The target was thioredoxin from Actinomycetes.

Target sequence: MTTTAGTTSAVPTVTDATFAAEVLASDLPVLVDFTAAWCPPCRMIAPVLEEIAVEEAHRLRIVQLDVDSNPATQAAYGVMSMPTLLLFRGGEPVKVMVGARPKRRLLQELSEVV

Starting antibody Fv, numbered sequentially along each chain: VH: QVQLVQSGAEVKKPGESVKVSCKASGYNFRFNHSHWVRQAPGQGLEWMGWIFPNIGLTQYNEKFKGRVTITADKSTSTAYMELSSLRSEDTAVYYCARLSLSEAYWGQGTTVTVSS VL: DIQMTQSPSSLSASVGDRVTITCKASQNVYKALAWYQQKPGKAPKLLISSITTLQSGVPSRFSGSGSGTDFTLTISSLQPEDFATYFCQQSLEDPITFGQGTKVEIK

This is the structural model for those sequences.
């Protein structure tokens, strides 16, 4: 079951149960936002990720995963500092970004691999 | 079963370098940060940095910037930490670790002694 | 950098005593707070993650509490095997930092 924040979110939620299908098996690269409700830097980048998800939809998908309710996936990829963004391509993480950063920096780092 | 096995103890002189290895098994080494943390005698734990092996990306504690280099060999699932320009204050036990919000696995530690 | 300050630096207590160790962060670390136990000559062992989550195999006499900048590790009934040094750790941001440690001695 895919549940998003509001009816129009461009950054859908994935879970431990859906991660393989939505991220690892995706035909497009997938940027995974490992996030938590208690994390202010995570809230700061959320609207930026929504913008990028709309603008880059033709070549990139962006999803979010709550680390508190999805311990298996966050542990599997060694997520600690928040937020952590992992870009997956072909089932493998090919980019790691730890910590919040401005839209320009996010786009620069993504352009290196997308 | 997760295991982190480190290279043996080292005795060094000031000004030299040391390179400690950490062989990982029981988890996907390429897709996990390998952390390095040290502990001087009678002191607390001090985080040195991490590497994400699949990408080769590193993050260092500014305290050690310029002296520490963390690398990884994906084919052998081995992380390395090299500390240069050693001083007596660098005498410590050096640990590698696989850390997440909910789990922690540590190597057995490598004692590095820096004395003239 | 987020500084983690523990108190006391050491304590002695009798078997069966309730022991509390406190940890203060220099800023709000939210749920990114863990407790470790370290016995002499051994690597640290994770006891509690996310303030309150007890790790598998850790006895139920250990518990964690707190919020914001103030956190507490409690041992409800001290046992002889609890002789160790205890550290708090924040993982909100790099550099990851640890408290200086609290040495617990059994008397």
């Amino acid at each position: 079951m895919t549940t998003t924040a509001g009816t129009t979110s461009a950054v859908p939620t994935v879970t431990d149960a859906t991660f393989a299908a939505e991220v690892l098996a995706s035909d497009l690269p997938v940027l995974v936002d490992f996030t938590a409700a208690w994390c202010p830097p995570c809230r700061m980048i959320a609207p930026v990720l929504e913008e990028i998800a709309v603008e880059e939809a033709h070549r990139l998908r962006i999803v979010q995963l709550d680390v508190d309710s999805n311990p298996a996936t966050q542990a599997a990829y060694g997520v600690m500092s928040m937020p952590t963004l992992l870009l997956f391509r072909g089932g493998e993480p090919v980019k790691v970004m730890v910590g919040a950063r401005p839209k320009r920096r996010l786009l620069q780092e993504l352009s290196e691999v997308v | 079963q997760v295991q982190l096995v480190q290279s043996g103890a080292e005795v060094k002189k000031p000004g030299e370098s040391v390179k400690v290895s950490c062989k990982a098994s029981g988890y996907n080494f390429r897709f996990n940060h390998s952390h390095w943390v040290r502990q001087a005698p009678g002191q607390g734990l001090e985080w040195m940095g991490w590497i994400f092996p699949n990408i080769g990306l590193t993050q260092y504690n500014e305290k050690f910037k310029g002296r520490v280099t963390i690398t990884a060999d994906k084919s052998t699932s081995t992380a390395y930490m090299e500390l240069s320009s050693l001083r007596s204050e660098d005498t410590a036990v050096y640990y590698c670790a696989r850390l997440s919000l909910s789990e922690a696995y540590w190597g057995q530690g490598t004692t590095v002694t820096v004395s003239s | 950098d987020i500084q983690m300050t523990q108190s006391p630096s050491s304590l002695s207590a009798s078997v069966g005593d309730r022991v509390t160790i406190t940890c203060k962060a220099s800023q709000n670390v939210y749920k990114a707070l863990a407790w470790y136990q370290q016995k002499p000559g051994k690597a640290p062992k994770l006891l509690i993650s996310s303030i309150t989550t007890l790790q598998s195999g850790v006895p139920s006499r250990f518990s964690g509490s707190g919020s914001g900048t103030d956190f507490t590790l409690t041992i409800s009934s001290l046992q002889p095997e609890d002789f160790a040094t205890y550290f708090c750790q924040q993982s909100l941001e790099d550099p990851i930092t640890f408290g200086q440690g609290t040495k617990v001695e059994i008397k």

All structures and changes in binding described here were predicted, not measured.

VH p.Asn32Phe + p.Ser100Met was far less likely to bind than the starting design, by the model. VH Asn32 had hydrogen-bonded to the target's backbone at Ala76 and Gly78, and VH Ser100 had rested against the same glycine. The variant could not be placed with confidence, so its contacts were unknown. Bulky, nonpolar side chains may have fitted poorly so close to the target's main chain.

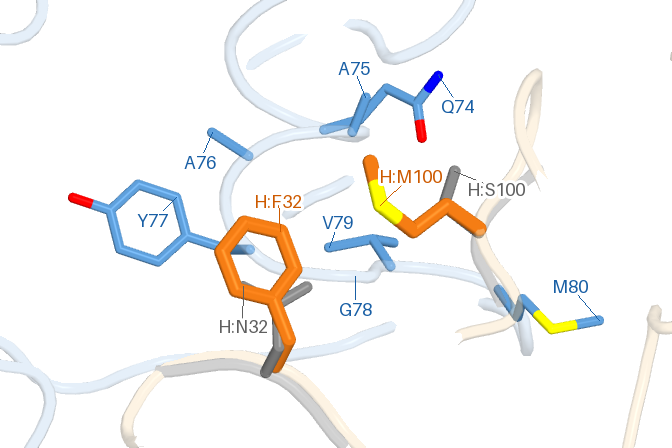
VH p.Asn32Phe + p.Ser100Met is laid onto the earlier pose beside target Gln74 to Met80, with old side chains gray, new ones orange and target residues blue. Only one of the repeated predictions is pictured each time, with dashes for its possible hydrogen bonds; only those that persist from model to model count as bonds in the text.

With VH p.Leu99Phe + p.Ser100Leu, the model made binding less likely than at the start. VH Phe99 still met target Met80, and VH Leu100 reached target Ala75 as well as Gly78. However, VH Leu101 came away from Met80 and VH Ser102 lost its hydrogen bond to target Gln74, suggesting that the extra bulk displaced neighbors in CDR-H3.

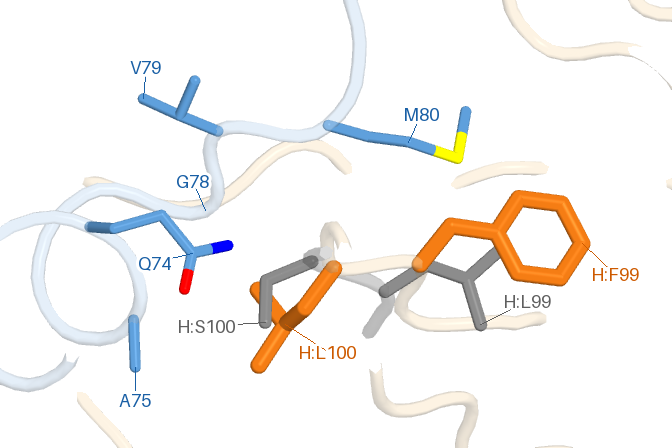
VH p.Leu99Phe + p.Ser100Leu is shown with target Ala75, Gly78 and Met80.

VH p.Ile55Trp + p.Leu101Val came out far less likely to bind than the starting design. In CDR-H2, Trp55 gained a hydrogen bond to the backbone of target Val94 but left Val96. VH Val101 kept the main-chain bond to target Val79 but no longer reached Val67. VH Arg30 also lost its salt bridge to target Glu92. Either substitution could have been responsible.

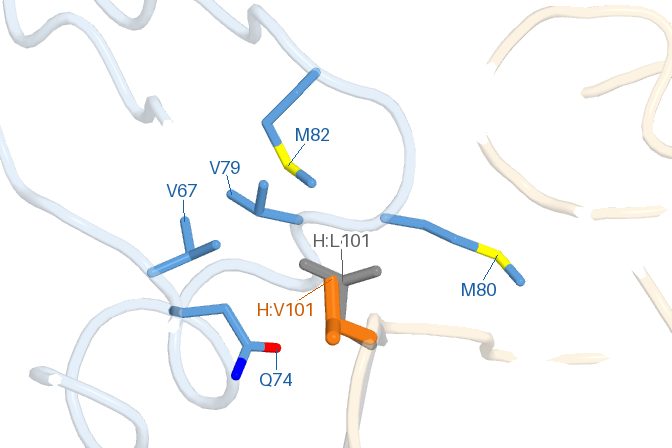
VH p.Leu101Val appears among target Val67, Gln74, Val79 and Met80.

VH p.Phe31Ser + p.Leu57Glu + p.Ser102Thr was more likely to bind, by the model, and became the best design so far. VH Glu57 stayed against target Val96 and added a salt bridge to Lys95, which leucine could not make, a plausible source of the gain. VH Ser31 gave up target Glu92 but retained Tyr77 and Pro93, while VH Thr102 preserved the hydrogen bond to target Gln74.

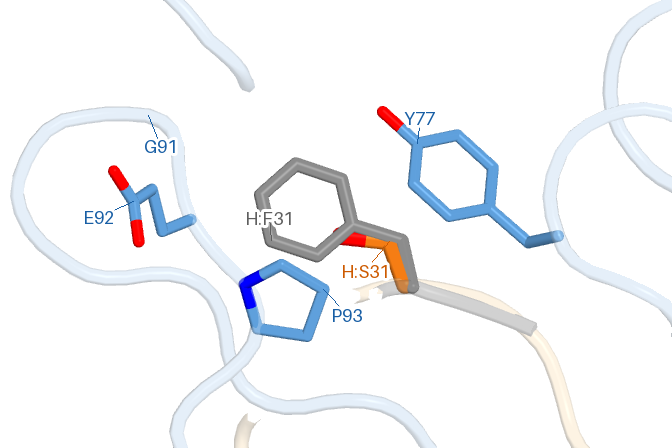
VH p.Phe31Ser is shown beside target Tyr77, Glu92 and Pro93.

On that background, VH p.Leu101Pro + VL p.Lys31His made predicted binding far less likely. Position 101 lost its main-chain hydrogen bonds to target Val79 and Gln74, and VH Thr102 also let go of Gln74. Proline lacks an amide hydrogen and constrains the backbone, making it the likelier cause, since VL His31 touched target Trp38 as lysine had.

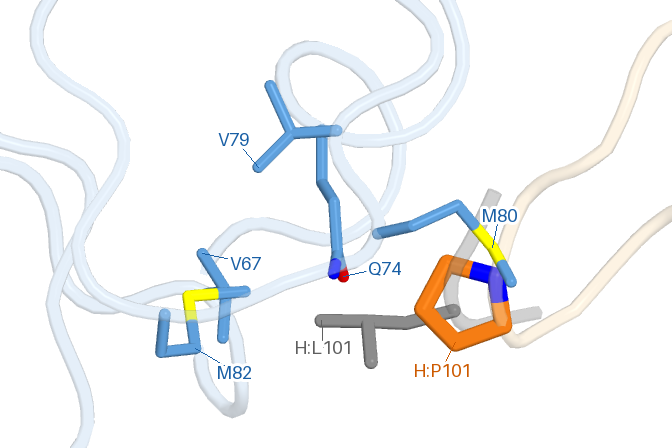
VH p.Leu101Pro is drawn with target Gln74, Val79 and Met80.

The model rated VH p.Leu101Tyr + VL p.Leu92Phe more likely to bind than the best design so far, and both substitutions were carried forward. VH Tyr101 kept the main-chain bonds, traded target Met80 for Met82, and lay against target Trp38 and Asp68, hydrogen-bonding to each. VL Leu92 had only grazed the target, whereas Phe92 settled against its Trp38, Pro40 and Pro41. Aromatic rings suit tryptophan and proline surfaces, so either substitution may have helped.

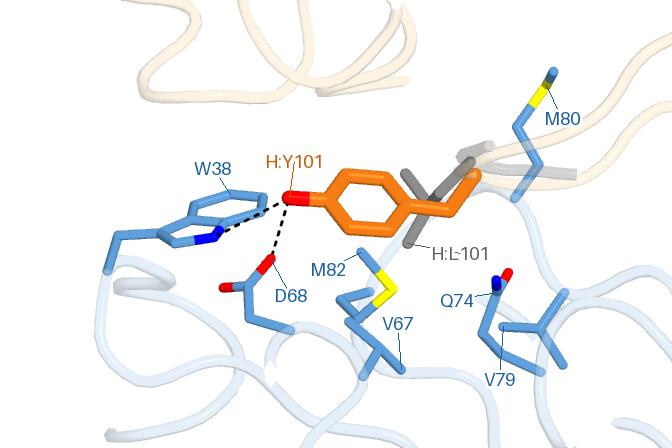
VH p.Leu101Tyr appears with target Trp38, Val67, Asp68 and Met82.

VH p.Ser100Asp + p.Tyr101Arg was predicted less likely to bind than this new best. VH Arg101 formed a salt bridge with target Asp68 but abandoned Trp38, and VH Asp100 put a charge against target Ala75 and Gly78. The ion pair perhaps could not repay the loss of ring packing and the cost of stripping water from the aspartate.

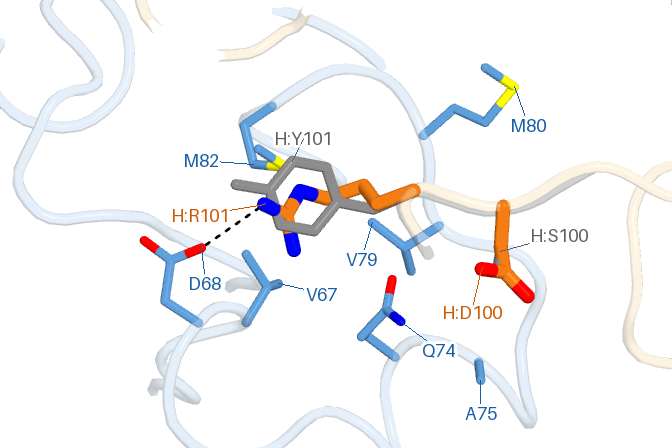
VH p.Ser100Asp + p.Tyr101Arg is shown near target Asp68, Ala75 and Met82.

VH p.Ser31Tyr + p.Tyr101Phe left binding about as likely, by the model, and was not retained. VH Phe101 still lay against target Trp38 and Met82 with its main-chain bonds intact, but lost the hydroxyl's hydrogen bonds and contact with target Val67 and Asp68. The ring may therefore have mattered more than the hydroxyl, although VH Tyr31 added contact with target Glu92 and could have masked a loss.

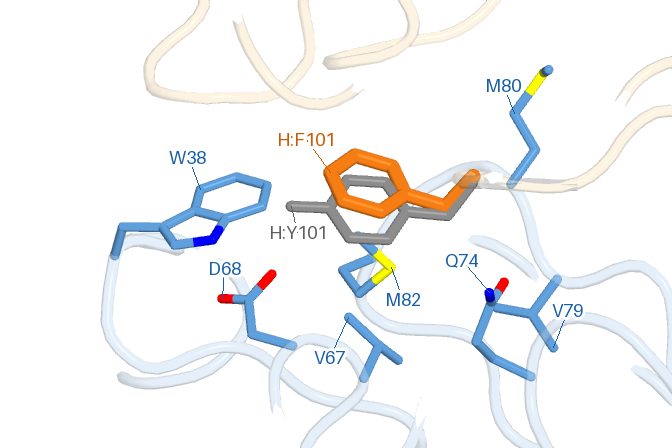
VH p.Tyr101Phe is drawn among target Trp38, Asp68 and Met82.

For VH p.Ser31Ala + p.Asn32Tyr, predicted binding was far less likely than for the best design so far. VH Ala31 kept serine's contacts. VH Tyr32 spread over target Ala75 to Gly78, bonding to the backbone of Ala75 instead of Gly78. VH His33 also lost its bond to Gly78, and VH Ile55 left target Pro93 and Val96. As with phenylalanine, a ring at position 32 may have been too large.

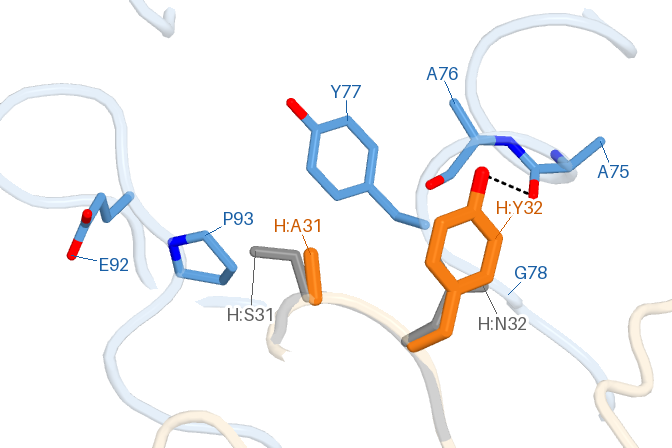
VH p.Ser31Ala + p.Asn32Tyr is shown along target Ala75 to Gly78 and Pro93.

VH p.His33Phe + p.Ile55Thr was more likely to bind in the model and became the best design so far. VH Phe33 exchanged histidine's hydrogen bond for packing against target Gly78, Val96 and Val98, a nonpolar patch suited to a phenyl ring. VH Thr55 retained only target Val94 from isoleucine's footprint, but VH Glu57 gained a hydrogen bond to the backbone of target Val96, possibly because it had more room. The gain came despite VH Tyr101 losing its hydrogen bond to target Trp38.

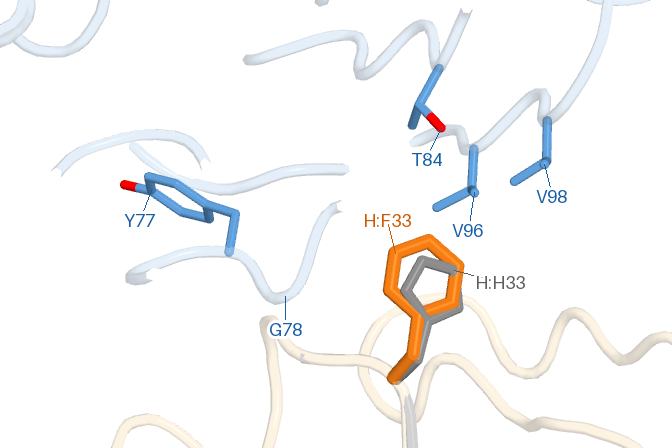
VH p.His33Phe appears beside target Gly78, Val96 and Val98.

The predicted likelihood of binding was essentially unchanged by VH p.Arg30Glu + p.Arg98Lys, and neither was kept. By then VH Arg30 only brushed target Glu92, and Glu30 made no lasting contact, which may explain why reversing the charge was tolerated. VH Lys98 reproduced arginine's hydrogen bond to the backbone of target Ala75.

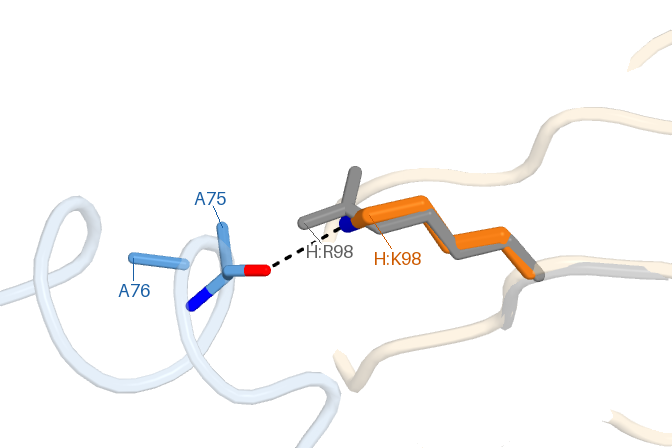
VH p.Arg98Lys is shown next to target Ala75 and Ala76.

By the model, VH p.Ser31Gly + p.Phe33Ala + p.Glu57Gln was less likely to bind than the best design so far. VH Gly31 scarcely reached target Tyr77 and Pro93, and VH Ala33 vacated the nonpolar patch. VH Gln57 kept the bond to target Val96 and removed a like charge near Glu109, but sacrificed the Lys95 salt bridge. Each substitution took something away, so their effects could not be separated.

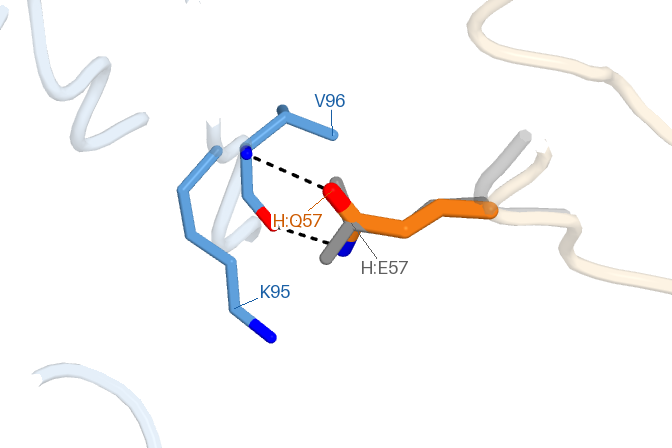
VH p.Glu57Gln is drawn with target Lys95 and Val96.

VH p.Thr55Phe + VH p.Ser100Asp + VL p.Ser91Leu made binding far less likely in the model. VH Phe55 covered target Val94 to Val96, while VH Glu57 lost its packing against Lys95 and its bond to Val96, as though crowded out. VH Asp100 again placed a charge by target Ala75 and Gly78. VL Leu91 still touched target Met80 but lacked the backbone hydrogen bond to Ser81.

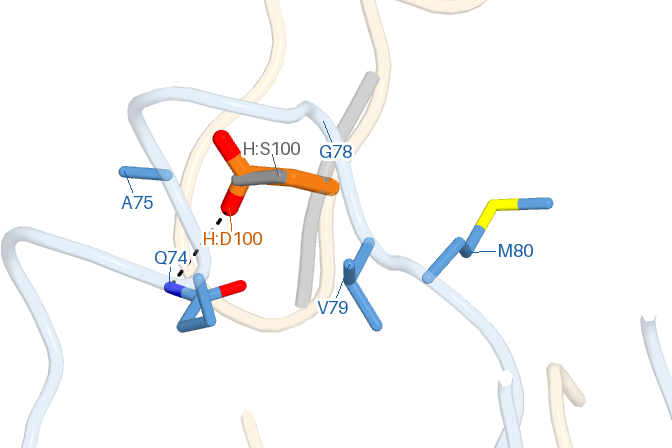
VH p.Ser100Asp appears near target Gln74, Ala75 and Gly78.

The model judged VH p.Phe52Gly + VH p.Thr102Gln + VL p.Tyr30Val less likely to bind than the best design so far. VH Gly52 lost the ring's hold on target Pro93 and Val96, although VH Pro53 took up contact there. VH Gln102 lacked threonine's hydrogen bond to target Gln74, and VL Val30 reached target Trp38 but not Pro40. These scattered losses probably added up.

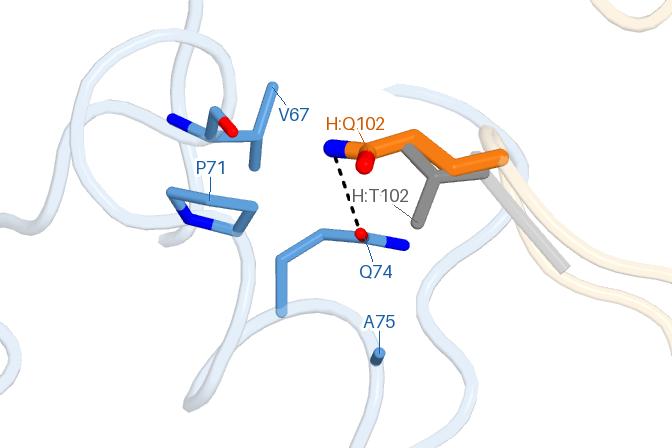
VH p.Thr102Gln is shown with target Val67, Pro71 and Gln74.

VH p.Arg30Lys + p.Ser100Thr was about as likely to bind as the best design so far, by the model, and was not adopted. VH Lys30 formed a salt bridge with target Glu92, and VH Thr100 added contact with target Ala75. Meanwhile VH Glu103 left Ala75 and VH Tyr101 lost its backbone bond to target Gln74, so gains and losses may have cancelled.

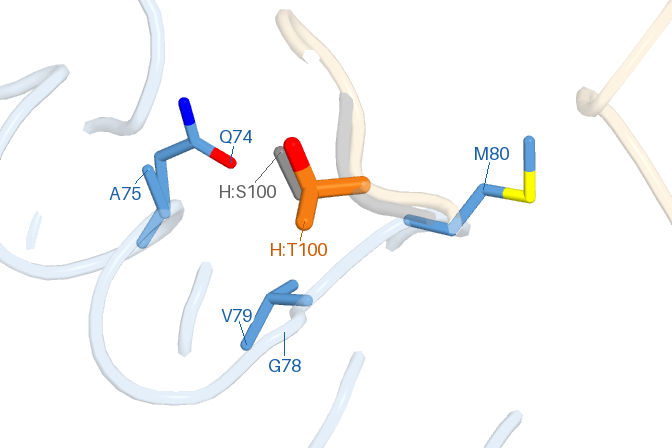
VH p.Ser100Thr is drawn beside target Gln74, Ala75 and Gly78.

The best design overall combined VH p.Phe31Ser + p.His33Phe + p.Ile55Thr + p.Leu57Glu + p.Leu101Tyr + p.Ser102Thr with VL p.Leu92Phe. Its interface was confidently predicted, and by the model it was far more likely to bind than the starting design.

Final sequence: VH: QVQLVQSGAEVKKPGESVKVSCKASGYNFRSNFSHWVRQAPGQGLEWMGWIFPNTGETQYNEKFKGRVTITADKSTSTAYMELSSLRSEDTAVYYCARLSYTEAYWGQGTTVTVSS VL: DIQMTQSPSSLSASVGDRVTITCKASQNVYKALAWYQQKPGKAPKLLISSITTLQSGVPSRFSGSGSGTDFTLTISSLQPEDFATYFCQQSFEDPITFGQGTKVEIK

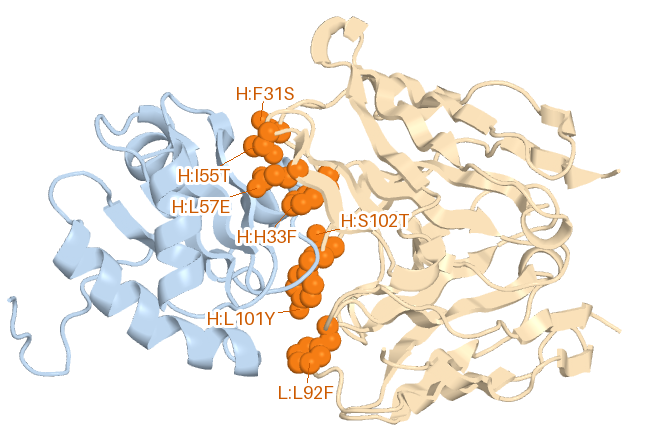
The whole final complex is shown with the target pale blue, the binder pale orange and the substituted side chains as orange spheres.

The predictions favored aromatic rings around the target's Trp38: tyrosine or perhaps phenylalanine at VH 101, phenylalanine at VL 92 and the original VL Tyr30. Along target Gln74 to Met80, they favored compact side chains and intact hydrogen bonds, with asparagine at VH 32, serine or threonine at VH 100 and 102, and a VH 101 backbone able to pair with Val79. Over target Pro93 to Val98, they favored phenylalanines at VH 33 and 52, a small residue at VH 55, and glutamate at VH 57 facing Lys95. VH 30 appeared to tolerate either charge.

Designs were predicted less likely to bind when they carried rings at VH 32 or 55, bulk or negative charge at VH 100, or proline, valine or arginine at VH 101, and when they removed the rings at VH 33 or 52. Because every design changed several residues together, each of these preferences remained an inference.